# Single replacements in a nanobody directed at a bacterial DUF4258 protein

The target was a bacterial DUF4258 domain-containing protein, or possibly one domain of it: MQYFFSEHVFRRMAERSFSPNTIKEVIQNGKTIKEYPDDTPYPSRLILGYDGNRPIHVVSAYDQDDDMEYIITVYEPDTQLWTSDFTKRRN

The starting binder was a nanobody (VHH): QLQLVESGGGLVQAGGSMRLSCAASRNIFYMSVGWHRQAPGKQRELVAKILFGLTDYADSVKGRFTISRDNTKNTVYLQMNSLKVEDTAVYYCAAEDYETDRTYWGQGTQVTVSS

Computed backbone of the complex, before any changes:
Amino acid sequence: MQYFFSEHVFRRMAERSFSPNTIKEVIQNGKTIKEYPDDTPYPSRLILGYDGNRPIHVVSAYDQDDDMEYIITVYEPDTQLWTSDFTKRRN
Amino acid sequence: QLQLVESGGGLVQAGGSMRLSCAASRNIFYMSVGWHRQAPGKQRELVAKILFGLTDYADSVKGRFTISRDNTKNTVYLQMNSLKVEDTAVYYCAAEDYETDRTYWGQGTQVTVSS
């Protein structure tokens, strides 16, 4: 498995103090809470994981031919916008 | 929250070329951005999509159209070459913001290809 981190994702990680290993762990071991199977060029998904007590949402596109995860963005879900388990948007 | 403005459309002869621009009101480089088109009496269809440097195209435009982006200008382009009458449509820019789960649409720009 290979991972692509864009400049945007590195900026998000620096803002939130997330390490690359934390993001990889979320992709590998997190809970897929939404899928975008029709995304092109590769299908993507929203994954919930944690850094200690901090919830993390990772959006990643998977290239099955090259076994590559393209990390689209990372963020800490806002408790006003997400249910208390961070799996569903409130509206 | 995000405005998309298409430009560059107009009338062109078959076989000709045209470049469309989609200017965004803020940074969109983490978004999936695409061009869609809608011909009279038909459903809107995806033409091209770009995510970072990764691109995908509808079969009908492969080899003729090229999507690209300039992140310093928050702008996505569609270069259309070897235009056919069948390419006549309103072309819409769309950006999918994965952080908010929203898709933003421009107002569209008319492309008319005459024989």

Residues were numbered sequentially along each chain, not by an antibody scheme. The site on the target combined strand residues, including F4, K34, Y36 and Y70 to Y75, with a helix bearing H8 and R12 and a loop running through D39 to Y42. The nanobody's CDR1 met the helix, CDR2 lay against the strands and loop, and CDR3 reached all three. Every structure and binding outcome below came from calculation rather than measurement. Each mutant was made from the current lead, initially the starting nanobody, and compared with it.

## 1. L51V

In CDR2, L51 rested against target I72. Replacement with valine was predicted to be deleterious. No reliable pose emerged, but the shorter side chain may have failed to reach its hydrophobic partner.

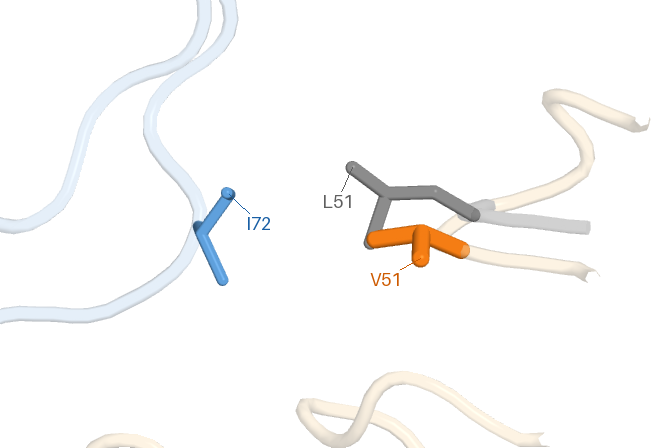
L51V beside target I72, with the old side chain in gray, the new one in orange and the target in blue. The close-ups each come from a single predicted structure, whose polar contacts are dashed; only those that persist from model to model count as bonds in the text.

## 2. F29Y

The ring of F29, in CDR1, lay against H8 of the target helix. Tyrosine was predicted to be neutral and was not kept. Y29 only grazed target S6 and H8, suggesting that the original ring contact contributed little.

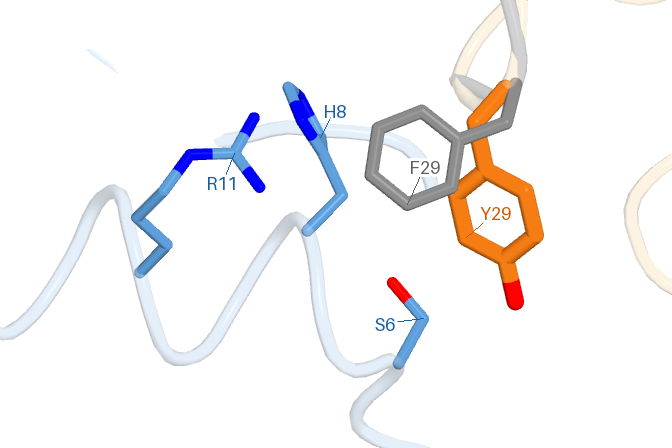
F29Y with target S6, H8 and R11.

## 3. Y98L

In CDR3, Y98 nestled among target Y36, D39, V59 and I72 and hydrogen-bonded to D39. Predicted binding was far weaker with leucine. The mutant could not be placed with confidence; probably leucine, being smaller and lacking a hydroxyl, could reproduce neither the packing nor the hydrogen bond.

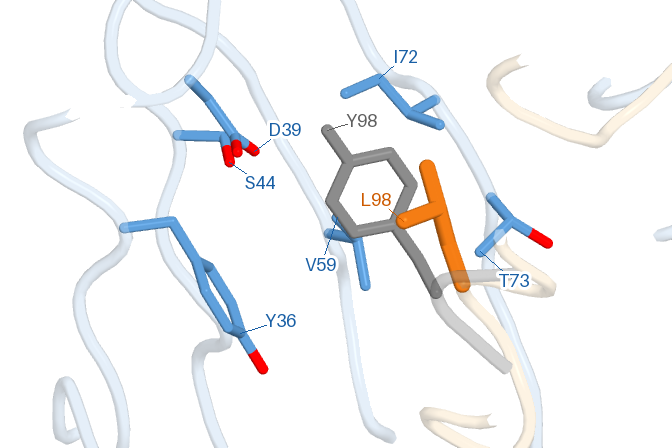
Y98L with target Y36, D39, V59 and I72.

## 4. E99H

E99 of CDR3 formed a salt bridge with target R12, hydrogen-bonded to T73 and lay against T73 and Y75. The calculation strongly disfavored histidine and gave no dependable pose. Loss of the negative charge facing R12 was a plausible cause.

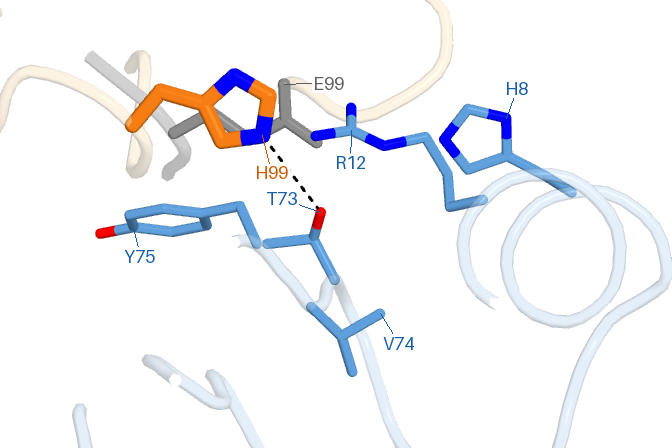
E99H with target R12, T73 and Y75.

## 5. F52K

F52, in CDR2, covered target F4, S6, I71 and I72. The lysine mutant was predicted to bind far worse. Its pose was uncertain, but burying a charge against this mostly nonpolar patch would be expected to be costly.

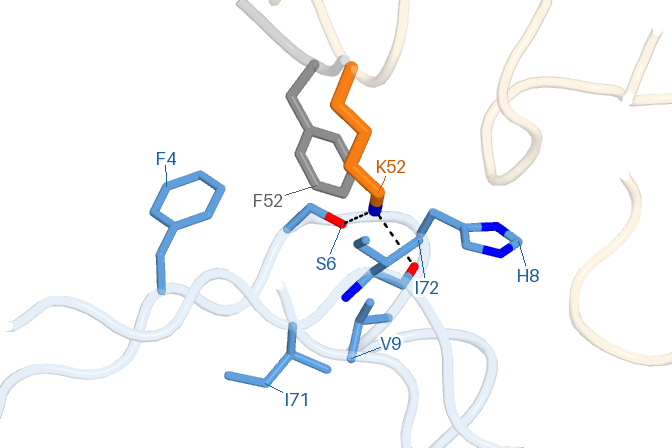
F52K with target F4, S6, I71 and I72.

## 6. D56N

D56 of CDR2 touched T40 and P41 in the target loop. Asparagine left predicted binding about the same, and the current lead stood. N56 still contacted T40, so the charge appeared dispensable here.

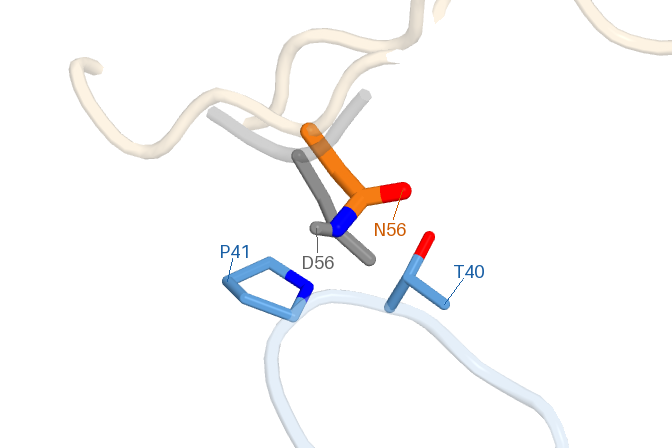
D56N with target T40 and P41.

## 7. L54Y

In CDR2, L54 fitted against target P41, Y42 and Y70. Tyrosine was disfavored by the calculation. No trustworthy pose was available to show why, though its large, rigid ring may have suited the space poorly.

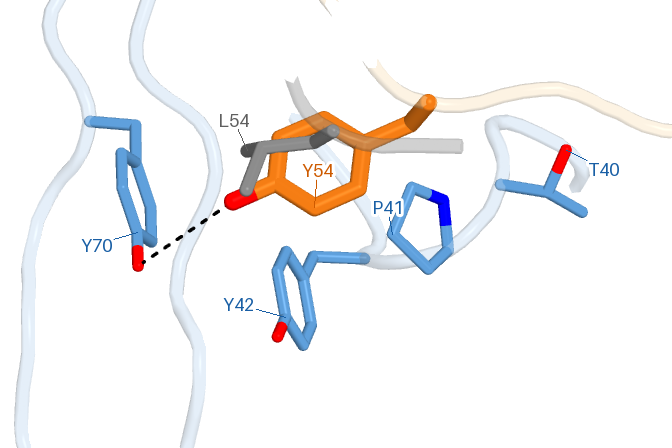
L54Y with target P41, Y42 and Y70.

## 8. T55N

T55 of CDR2 made only glancing contact with target P41. The replacement was predicted to be neutral and was set aside. N55 was equally peripheral, which probably explained the tolerance.

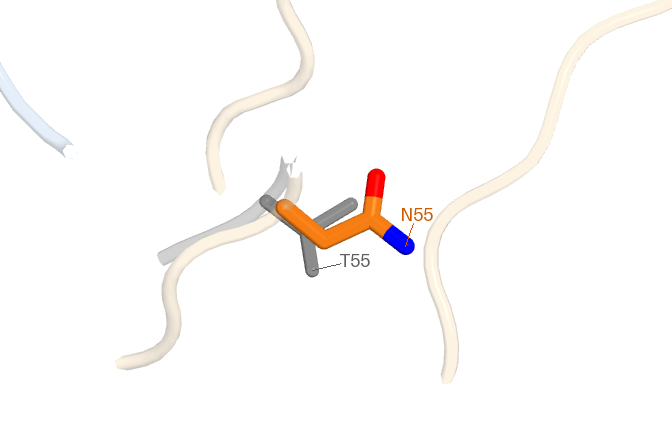
T55N, with no target residue near enough to be drawn.

## 9. F29D

Binder F29, still resting on target H8, was changed to aspartate. This mutant was predicted to bind better and became the current lead. D29 formed a salt bridge with R11 of the target helix. Charge pairing apparently offered more here than either aromatic side chain had.

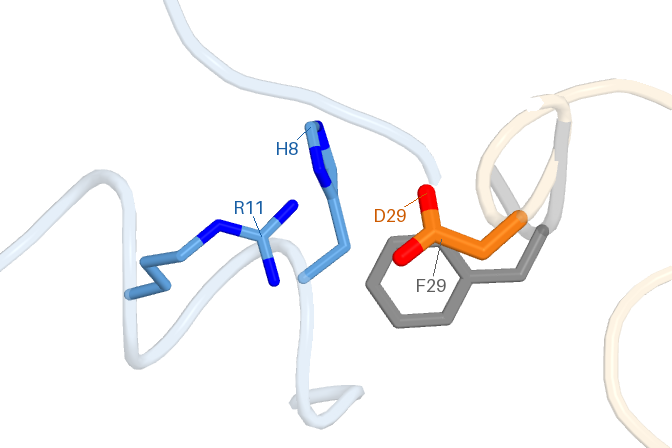
F29D with target H8 and R11.

## 10. E99Q

In the current lead, E99 retained its contacts with target R12, T73 and Y75 and also made a backbone hydrogen bond to target R89. Glutamine was predicted to be strongly deleterious, and no reliable pose was found. Because glutamine nearly matches glutamate in shape, this result and E99H together pointed to a need for the negative charge.

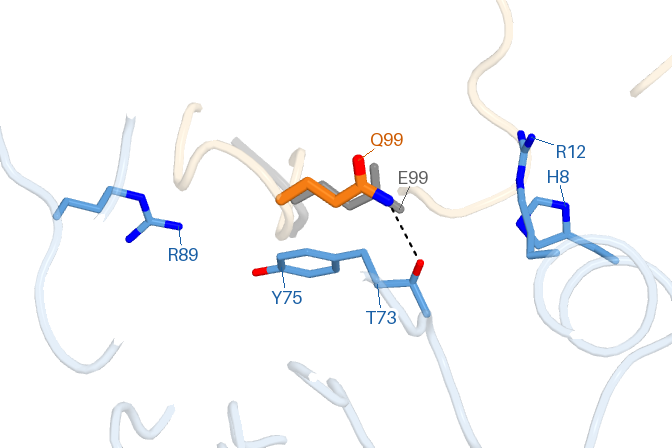
E99Q with target R12, T73, Y75 and R89.

## 11. F52L

Binder F52 now lay against target F4, S6 and I72. Leucine was favored by the calculation and joined D29 in the current lead. L52 kept contact with F4, while binder Y30 gained packing against target T73. Taken with F52K, this suggested that the patch needed a nonpolar partner, and that a smaller one let a neighboring loop settle closer.

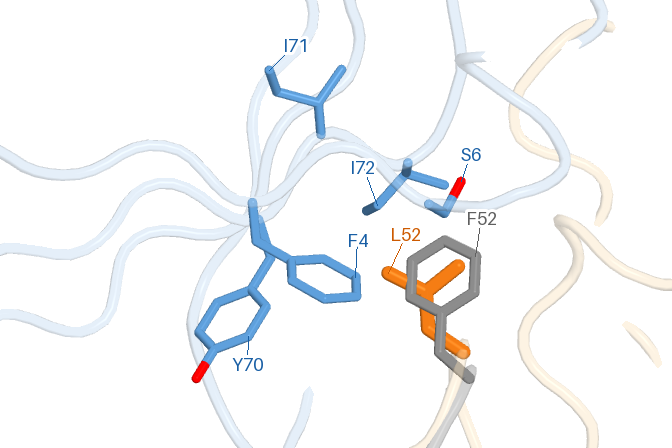
F52L with target F4, S6, Y70 and I72.

## 12. T100Y

T100 of CDR3 only brushed target R89. With tyrosine, predicted binding was essentially unchanged, so threonine stayed. Y100 reached target L81, but binder D101 lost a hydrogen bond to target Y36; the gain and loss may have canceled.

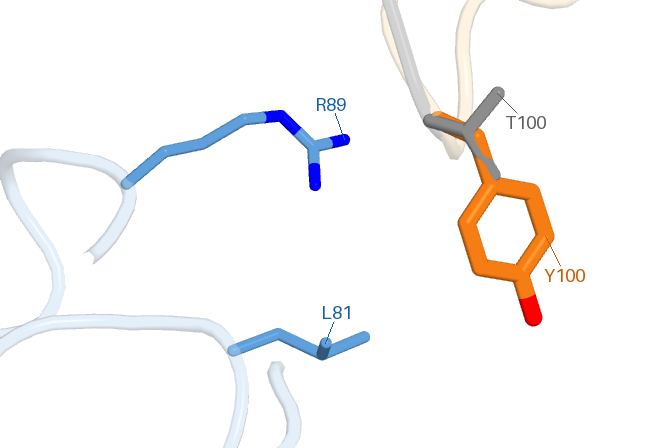
T100Y with target L81 and R89.

## 13. E96F

In CDR3, E96 held its negative charge close to that of target D39. Phenylalanine was predicted to be beneficial and was carried forward with D29 and L52. F96 lay against target Y36, and binder K49 gained a salt bridge with D39. Relief of repulsion and the new contacts could each have contributed, and this mutant did not separate them.

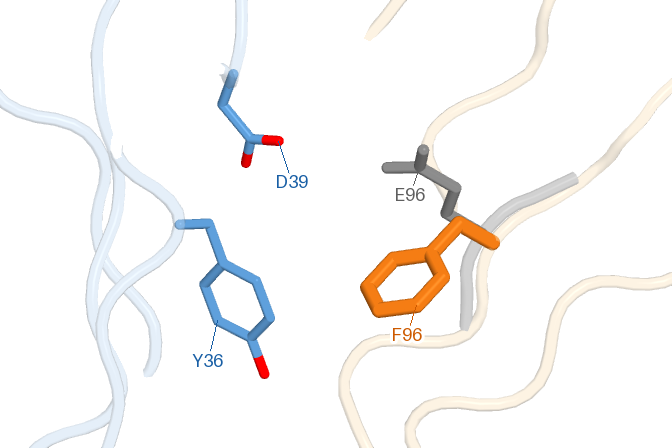
E96F with target Y36 and D39.

## 14. V33M

V33 of CDR1 had no persistent contact with the target. The calculation was indifferent to methionine, and the current lead was retained. M33 made no lasting contact either. The salt bridge from binder K49 to target D39 disappeared, hinting that it was not essential.

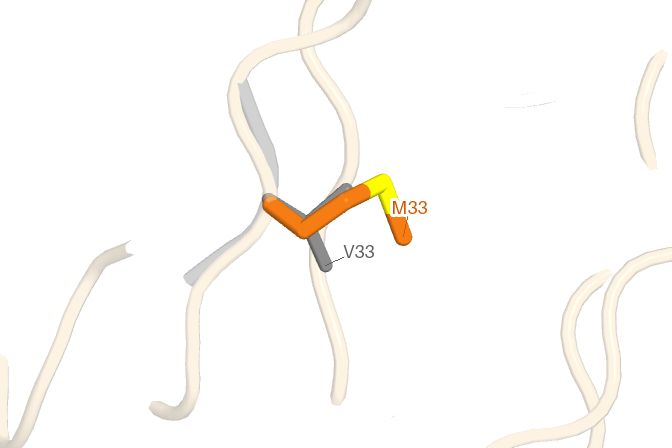
V33M, with no target residue close enough to be shown.

## 15. D101M

D101 of CDR3 lay against target K34, formed salt bridges with K34 and R89, and hydrogen-bonded to Y36. The methionine mutant was predicted to bind worse. M101 touched target K34 and W82, but the polar interactions were gone, and binder L52 lost its packing on target F4. The new nonpolar contact apparently did not compensate.

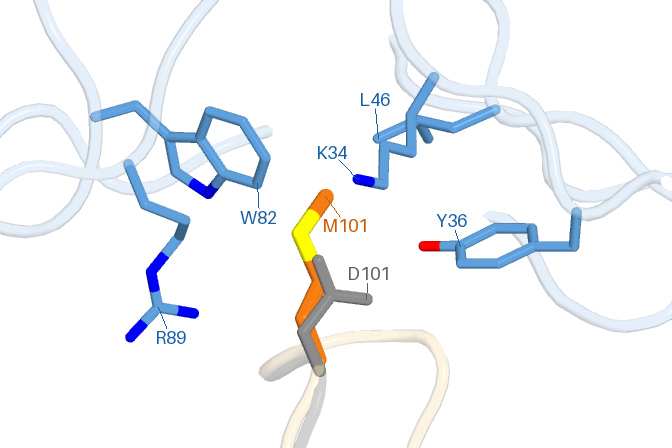
D101M with target K34, Y36, W82 and R89.

## 16. L54H

Binder L54, still seated against target P41, Y42 and Y70, was replaced with histidine. Predicted binding was weaker. H54 kept P41 and Y70 but lost Y42. Binder K49 traded its salt bridge with target D39 for a hydrogen bond to T40, binder L52 lost target F4, and binder E99 lost its backbone hydrogen bond to target R89. As with tyrosine, a polar ring seemed to fit less well than leucine.

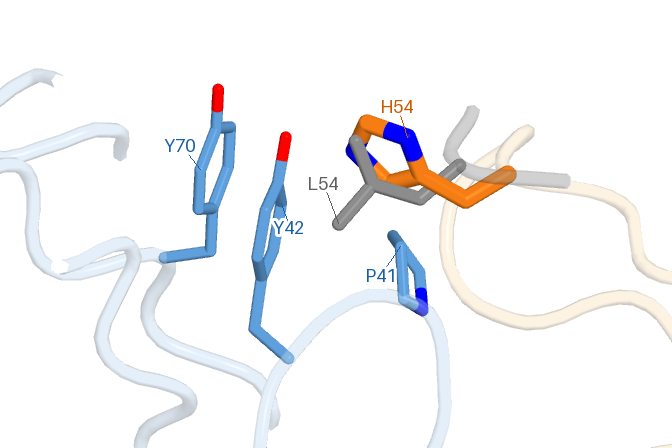
L54H with target P41, Y42 and Y70.

## 17. D101F

Phenylalanine replaced binder D101, the partner of target K34, Y36 and R89. The calculation disfavored this mutant. F101 packed against target K34, Y36, L46 and W82, and binder K49 gained a hydrogen bond to target T40. However, the aspartate's polar interactions vanished, and binder F96 and Y98 both lost their packing on Y36. Together with D101M, this suggested that charge pairing mattered more here than hydrophobic bulk.

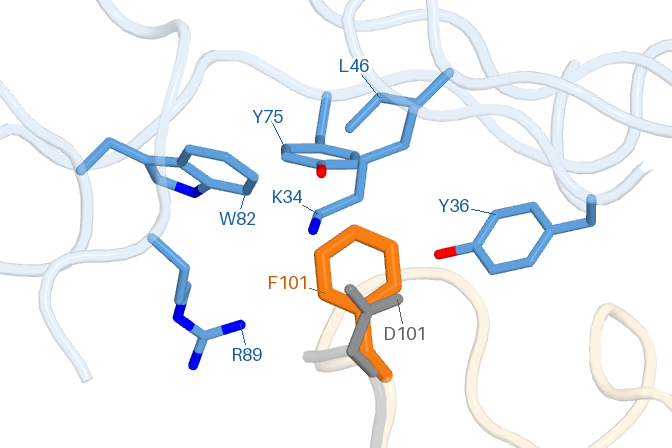
D101F with target K34, Y36, L46, W82 and R89.

## The final design

The best design carried F29D, F52L and E96F. It was predicted to bind far better than the starting nanobody, and its interface was modelled with confidence.

Its sequence was: QLQLVESGGGLVQAGGSMRLSCAASRNIDYMSVGWHRQAPGKQRELVAKILLGLTDYADSVKGRFTISRDNTKNTVYLQMNSLKVEDTAVYYCAAFDYETDRTYWGQGTQVTVSS

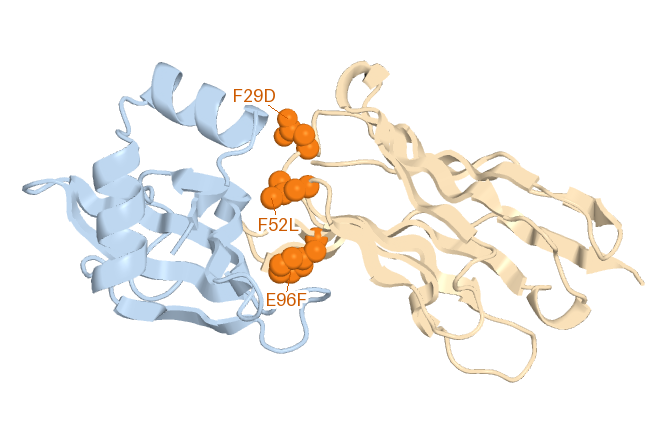
The whole final complex, with the target in pale blue, the binder in pale orange and the side chains that differ from the start as orange spheres.

## What this target wants from a binder

The predictions favored a hydrophobic center supported by acidic side chains facing the target's basic residues. Binder Y98 supplied both a ring for packing and a hydrogen bond to target D39, with binder F96 alongside on target Y36. In the final model, leucines at binder positions 51, 52 and 54 together covered target F4, P41, Y42, Y70 and I72. Binder D29 paired with target R11, E99 with R12, and D101 with K34 and R89.

The calculation most strongly disfavored exchanging Y98 for leucine, removing the charge of E99 or placing lysine at binder position 52. It also argued against shortening L51, introducing polar rings at 54, making 101 hydrophobic or leaving an acid at 96 beside target D39. Binder positions 33, 55, 56 and 100 each tolerated the one replacement tried, without predicted gain.